Interviewer: The target is 4-oxalocrotonate tautomerase from Burkholderiales, possibly one domain of it, and the binder is a nanobody.

Target sequence: MPYLEILASPAPAARKRTAVQALTRSLVEHFGVSPQTVTVFFVATREDDYAHAGQLGETTVGQRVFAKLHAYPRHLTQRRAVVAAMTPVLAACFCTSPANVAIYFLDRARDEVAHGGTLVCDEPLTCPVTP

Starting nanobody: QVQLQESGGGLVQAGGSLRLSCAASGSLDDIFFAGWYRQAPGKEREFVAAIFRDDPTNYADSVKGRFTISRDNAKNTVYLQMNSLKPEDTAVYYCAVLLLGPTSGFYWGQGTQVTVSS

In silico complex, binder last:
Amino acid sequence: MPYLEILASPAPAARKRTAVQALTRSLVEHFGVSPQTVTVFFVATREDDYAHAGQLGETTVGQRVFAKLHAYPRHLTQRRAVVAAMTPVLAACFCTSPANVAIYFLDRARDEVAHGGTLVCDEPLTCPVTP
Amino acid sequence: QVQLQESGGGLVQAGGSLRLSCAASGSLDDIFFAGWYRQAPGKEREFVAAIFRDDPTNYADSVKGRFTISRDNAKNTVYLQMNSLKPEDTAVYYCAVLLLGPTSGFYWGQGTQVTVSS
Repeated sequence: MPYLEILASPAPAARKRTAVQALTRSLVEHFGVSPQTVTVFFVATREDDYAHAGQLGETTVGQRVFAKLHAYPRHLTQRRAVVAAMTPVLAACFCTSPANVAIYFLDRARDEVAHGGTLVCDEPLTCPVTP
Repeated sequence: QVQLQESGGGLVQAGGSLRLSCAASGSLDDIFFAGWYRQAPGKEREFVAAIFRDDPTNYADSVKGRFTISRDNAKNTVYLQMNSLKPEDTAVYYCAVLLLGPTSGFYWGQGTQVTVSS
């Protein structure tokens, strides 16, 4: 189930390919999910698609990277581990400071996710669904 | 665990050159990223330059054409050649490495001071 939406300026596919492997590993190790359930979207932003403090465009502090992580609820210690593991990967991928990476955790209930026309809360109990 | 040791910082006149070195204590075989950051007093740490395993080098706009990043795989060392230095380049320079293999992790050096006098 977990998926990442990464809003950042464009990066070469080779860097994103390697970053995806590291990001997926972080979720497998710290959120206890199967790698087959991890999805990552790179949503490329132009300079005029970003604003901060009322100013359109990239600031002098460098490129900003925003990640939204949709997942079932996790313990605070798991979130801390994911933050520590993902932040440097995102900073390196987009050639920016770790201070420019923001990660937002969006907790999803099982009645808020559907796959193939079926809500997760309606799946059989024998289905291998990660809590 | 990888330890990073920076060297080559110091005091230099504007227009001068310095070469920073970052020696790694372990193998860099699984390197994703090796690079340099800098932090001036009262400012946030900023990206300077990076070298990637499978991608061209990248530079912050403020240093393009003046700084060159390189590495020596036999010595597990990353270099930053800094030419045409300006007082605005005065900062503590940090080496950083991201490894993705069995020793995966993000590693920082201790930092080395570069001071450019006018």

Where does the nanobody sit?

Designer: Across two helical stretches of the target, around R15 to R25 and P88 to C93, and the neighbouring loop at C95 to S97. Numbering is sequential along each chain, with no antibody scheme. Every structure and binding effect here, however believable, is computed rather than measured.

Interviewer: The first step pairs F52Y in the nanobody's CDR2 with F106M in CDR3. What happens?

Designer: The pair is expected to hurt badly. Y52 keeps the phenylalanine's contacts with target R15 and C95 and adds a hydrogen bond to the backbone of target A92. M106 meets target P88, as F106 does, while binder D55 loses target P12. This step alone cannot divide the blame.

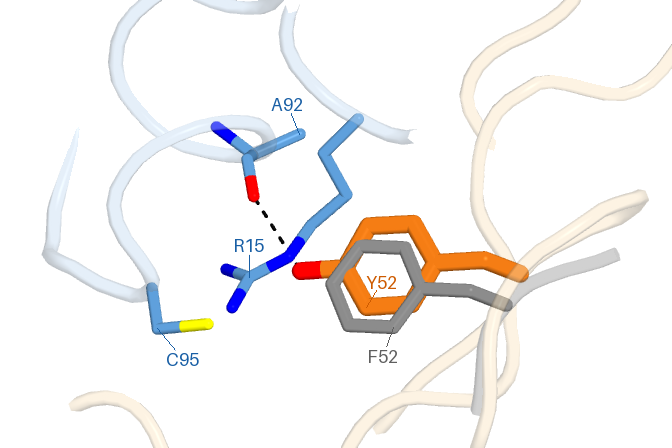
F52Y beside target R15, A92 and C95, with the old side chain gray, the new one orange and target residues blue. Here and below, any dashes link polar atoms that lie close in one sampled model; a bond that most other predictions lack is treated as absent in the text.

Interviewer: And D55W, in CDR2?

Designer: It is predicted to be very damaging. D55 lies against target P12 and forms a salt bridge with target R15, whereas the tryptophan variant has no reliable placement. The large ring may simply not fit, and it also removes the charge.

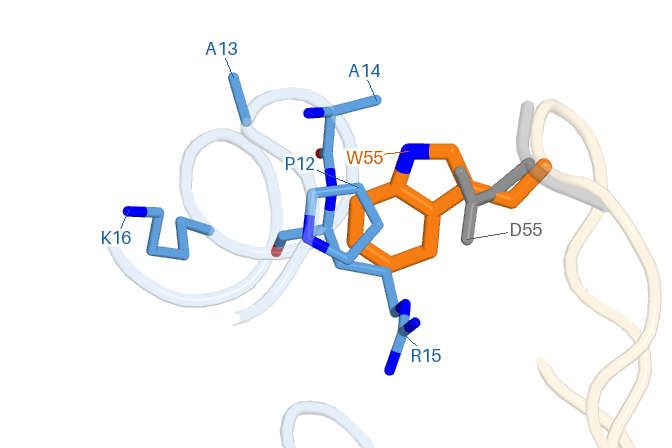
D55W laid onto the earlier design's pose, near target P12, A14 and R15.

Interviewer: What about D54G in CDR2 with L98Y in CDR3?

Designer: Together they are expected to hurt severely. D54 only grazes target A14, while L98 rests on target P88 and V89. The variant's position is uncertain. Tyrosine could crowd that nonpolar patch, or glycine could loosen CDR2.

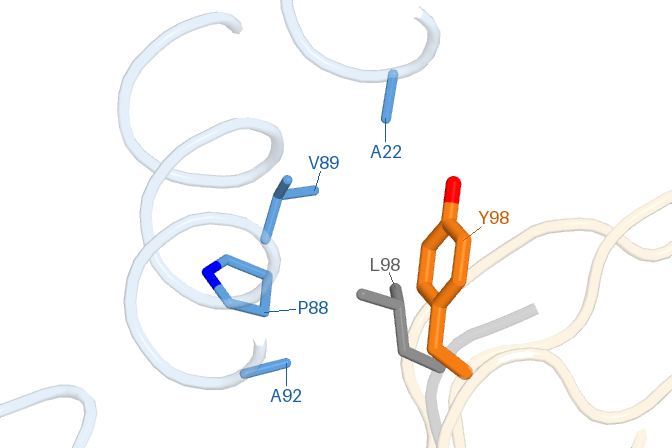
L98Y laid onto the earlier design's pose, near target P88, V89 and A92.

Interviewer: What does F52Y do alone?

Designer: By itself it is predicted to be highly damaging. The hydrogen bond to target A92's backbone appears again, but the ring leaves target C95. Binder D55 and L100 also lose packing, the latter against target A22. Accommodating the hydroxyl may shift the interface, costing more than the new bond repays.

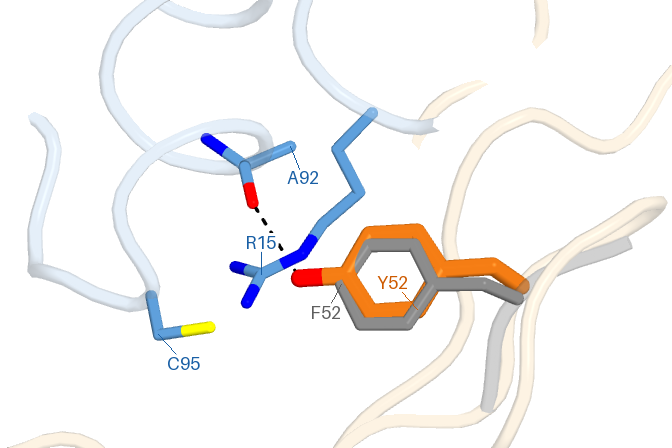
F52Y near target R15, A92 and C95.

Interviewer: How does F33N fare, in CDR1?

Designer: Expect it to hurt a great deal. F33 covers target A92, and with asparagine no dependable pose emerges. A small polar amide is probably a poor partner for alanine's methyl group.

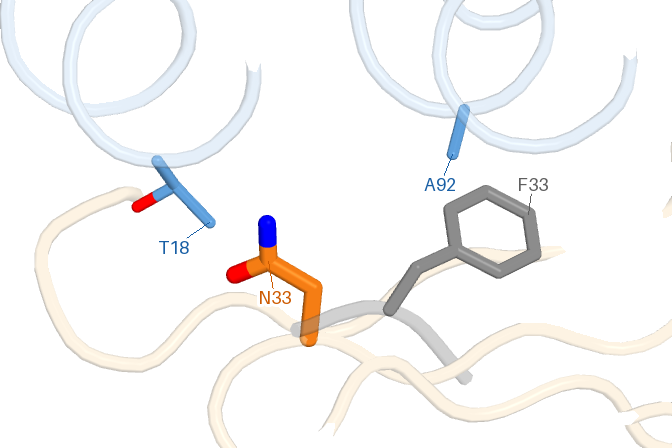
F33N near target T18 and A92.

Interviewer: Next come N58E in CDR2 and P102R in CDR3.

Designer: This combination is predicted to be advantageous and becomes the running best. E58 keeps the asparagine's contact with target C95 and adds a salt bridge to target R15. Binder F52 gains target A92, and D55 disengages from R15. Position 102 has no consistent contact before or after. The new charge pairing is a plausible cause, but neither mutation is tested separately.

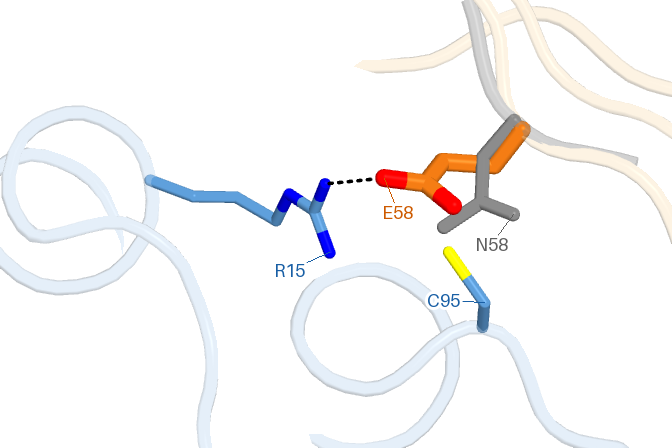
N58E beside target R15 and C95.

Interviewer: On that design, what does D55E do?

Designer: It is predicted to be tolerated, with essentially no change, so it is not kept. D55 now makes no lasting contact. The longer glutamate reaches target A14 and R15, forming both a salt bridge and a backbone hydrogen bond with the arginine. Perhaps another acid adds little when binder E58 already pairs with it.

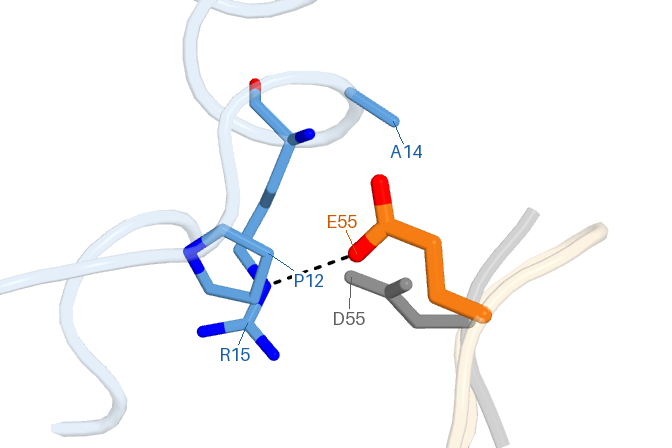
D55E near target P12, A14 and R15.

Interviewer: And F32L in CDR1 together with F52M?

Designer: They are expected to hurt heavily. In the running best, F32 touches target R15, T18 and A92, and F52 touches target R15, A92 and C95. Without both rings, the nanobody cannot be placed with confidence. Aliphatic chains may not replace those broad, flat surfaces, though either mutation could be responsible.

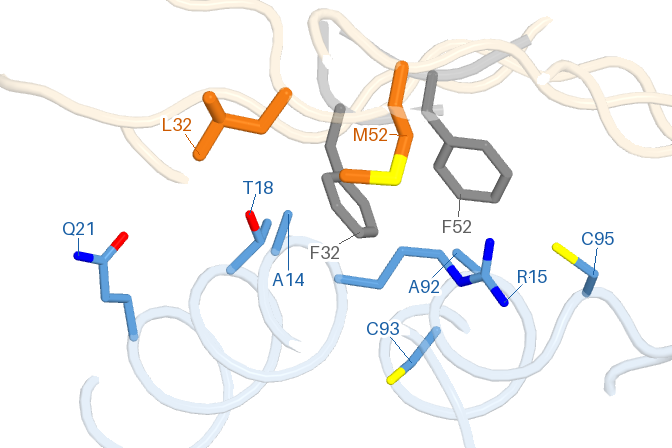
F32L and F52M among target R15, T18, A92 and C95.

Interviewer: What about L98D with F106Y?

Designer: That pair is predicted to be severely damaging. L98 and F106 both lean on target P88, L98 also on target V89, and the variant's pose is unresolved. Putting a charge against nonpolar residues is a likely problem, although the tyrosine may contribute.

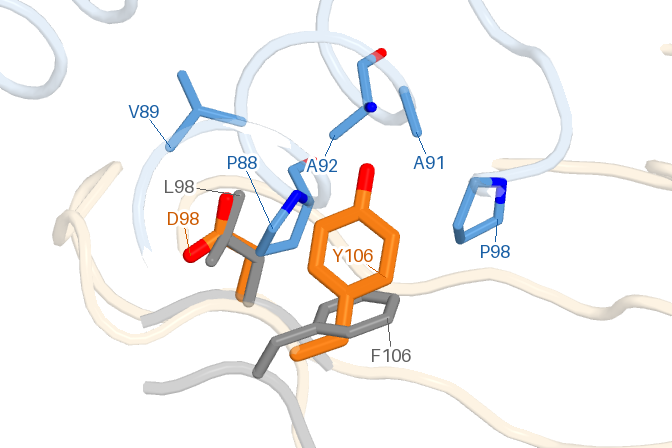
L98D and F106Y laid onto the earlier design's pose, near target P88, V89 and P98.

Interviewer: Back at position 55, how does D55G do?

Designer: Glycine is expected to help, and it joins the running best. Neither residue touches the target consistently, and binder F32 even loses target A92, so the contacts do not explain the gain. Glycine might let the loop turn more easily.

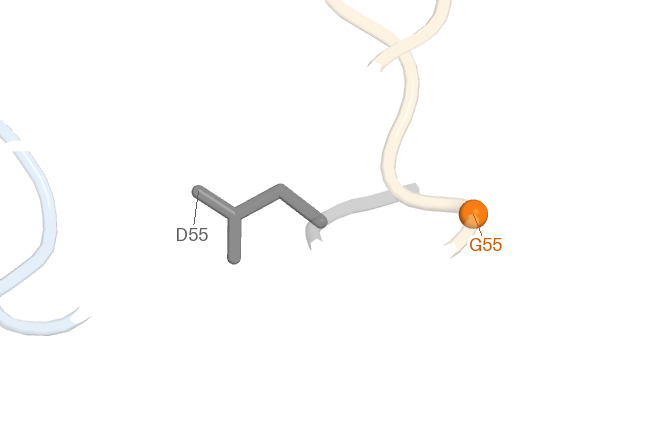
D55G with the old binder laid onto the new pose, and no target residue close enough to be drawn.

Interviewer: And F33M?

Designer: That one is predicted to be damaging. Methionine still meets target A92, and binder F32 regains it, but binder L98 loses target V89. Considering asparagine too, the rigid ring may both cover the alanine and support neighbouring side chains.

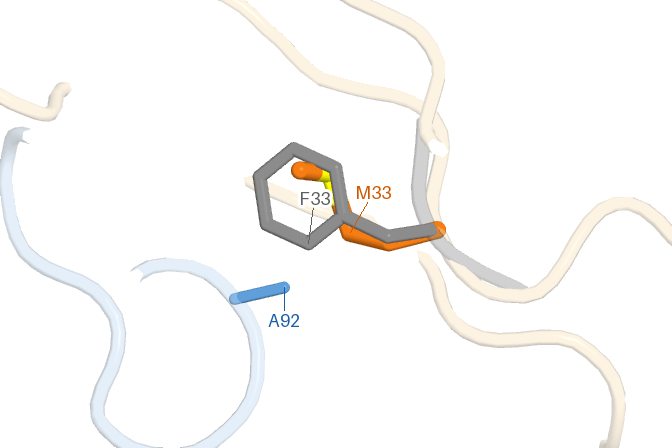
F33M beside target A92.

Interviewer: What happens with L98M?

Designer: It is expected to hurt considerably. Methionine keeps target P88 and V89 and adds A92, while binder F32 gains target A92 and C93. However, binder F52 loses target A92 and binder L100 loses target A22. Leucine's branched shape may suit the surrounding packing better.

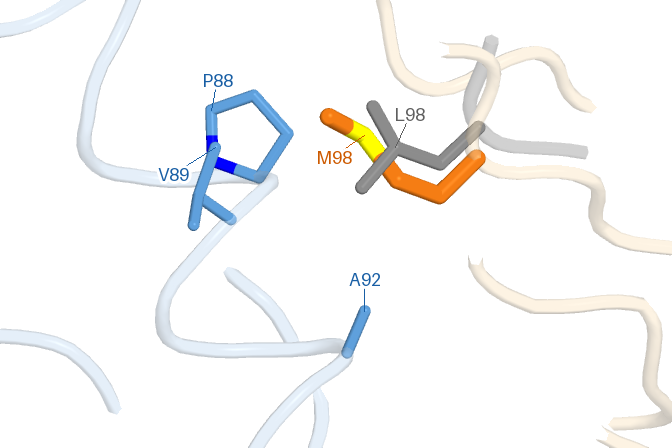
L98M near target P88, V89 and A92.

Interviewer: Now take F32W with S104P in CDR3.

Designer: The two are predicted to be advantageous, and both enter the running best. F32 touches target R15 and T18, and tryptophan extends that to target A19, A92 and C93, spanning both helices. Position 104 stays without stable contact, though proline could stiffen CDR3. The larger ring is an appealing explanation, but its share is not isolated.

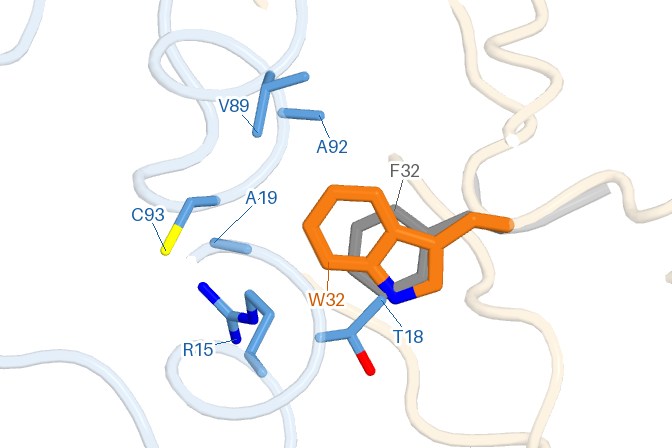
F32W among target R15, T18, A19, A92 and C93.

Interviewer: From there, what does W32L do?

Designer: Leucine is expected to hurt sharply. Of the tryptophan's partners only target T18 remains, and binder R53 loses its hydrogen bond to that threonine. The position seems to need a broad ring to reach across the helices.

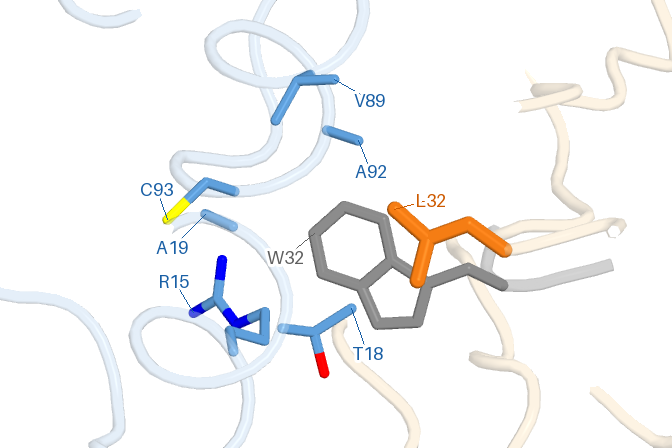
W32L near target R15, T18, A19, A92 and C93.

Interviewer: And F33L with L100F in CDR3?

Designer: These are predicted to be strongly damaging. L33 still meets target A92. F100 lies against target T18, A22 and R25, but lacks L100's backbone hydrogen bond to R25. Binder W32 trades target R15 for V89, and binder R53 loses its bond to target T18. Either mutation could drive this rearrangement.

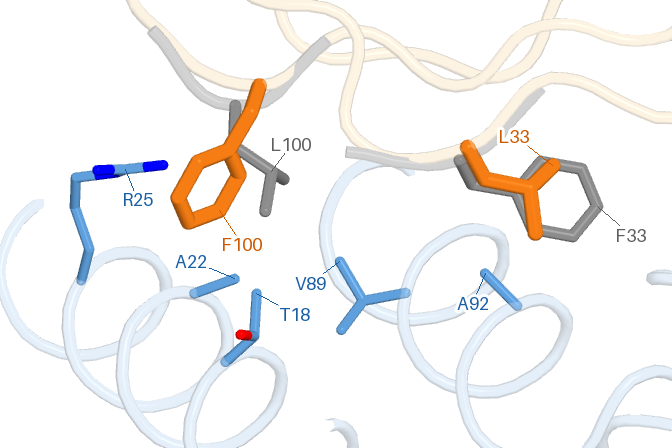
F33L and L100F near target T18, A22, R25 and A92.

Interviewer: Which design is best overall?

Designer: The one carrying F32W, D55G, N58E, P102R and S104P. It is predicted to be far better than the start, with a confidently modelled interface.

Final nanobody: QVQLQESGGGLVQAGGSLRLSCAASGSLDDIWFAGWYRQAPGKEREFVAAIFRDGPTEYADSVKGRFTISRDNAKNTVYLQMNSLKPEDTAVYYCAVLLLGRTPGFYWGQGTQVTVSS

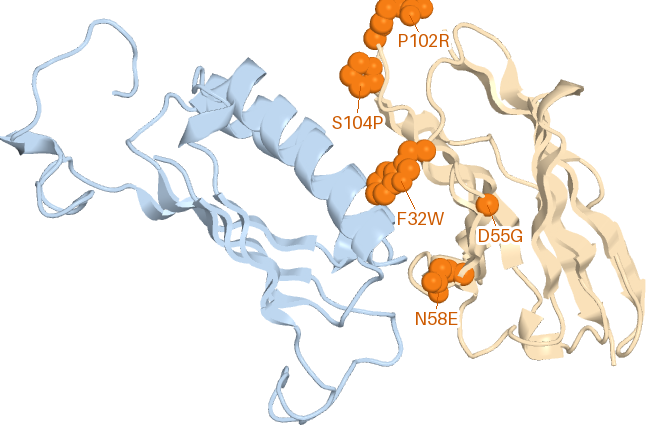
The whole final complex, with the target pale blue, the binder pale orange and side chains that differ from the start as orange spheres.

Interviewer: So what does this target want from a binder?

Designer: The predictions favor aromatic rings around target A92: tryptophan at binder position 32, bridging the helices, and phenylalanine at 33 and 52. They favor leucine at 98 against target P88 and V89, and a design with glutamate at 58 facing target R15. With that glutamate present, glycine is preferred at 55.

The modelled interface also uses binder R53, hydrogen bonded to target T18, and L100, bonded through the backbone to target R25. Binder F106 covers target P88 and P98, while framework Y37, F47 and W108 hold the target's C95 to P98 stretch.

The predictions argue against giving up the rings at 32 or 33, adding a hydroxyl at 52, placing a bulky ring at 55 or replacing leucine at 98. An extra contact is not expected to help if it unsettles the packing around it.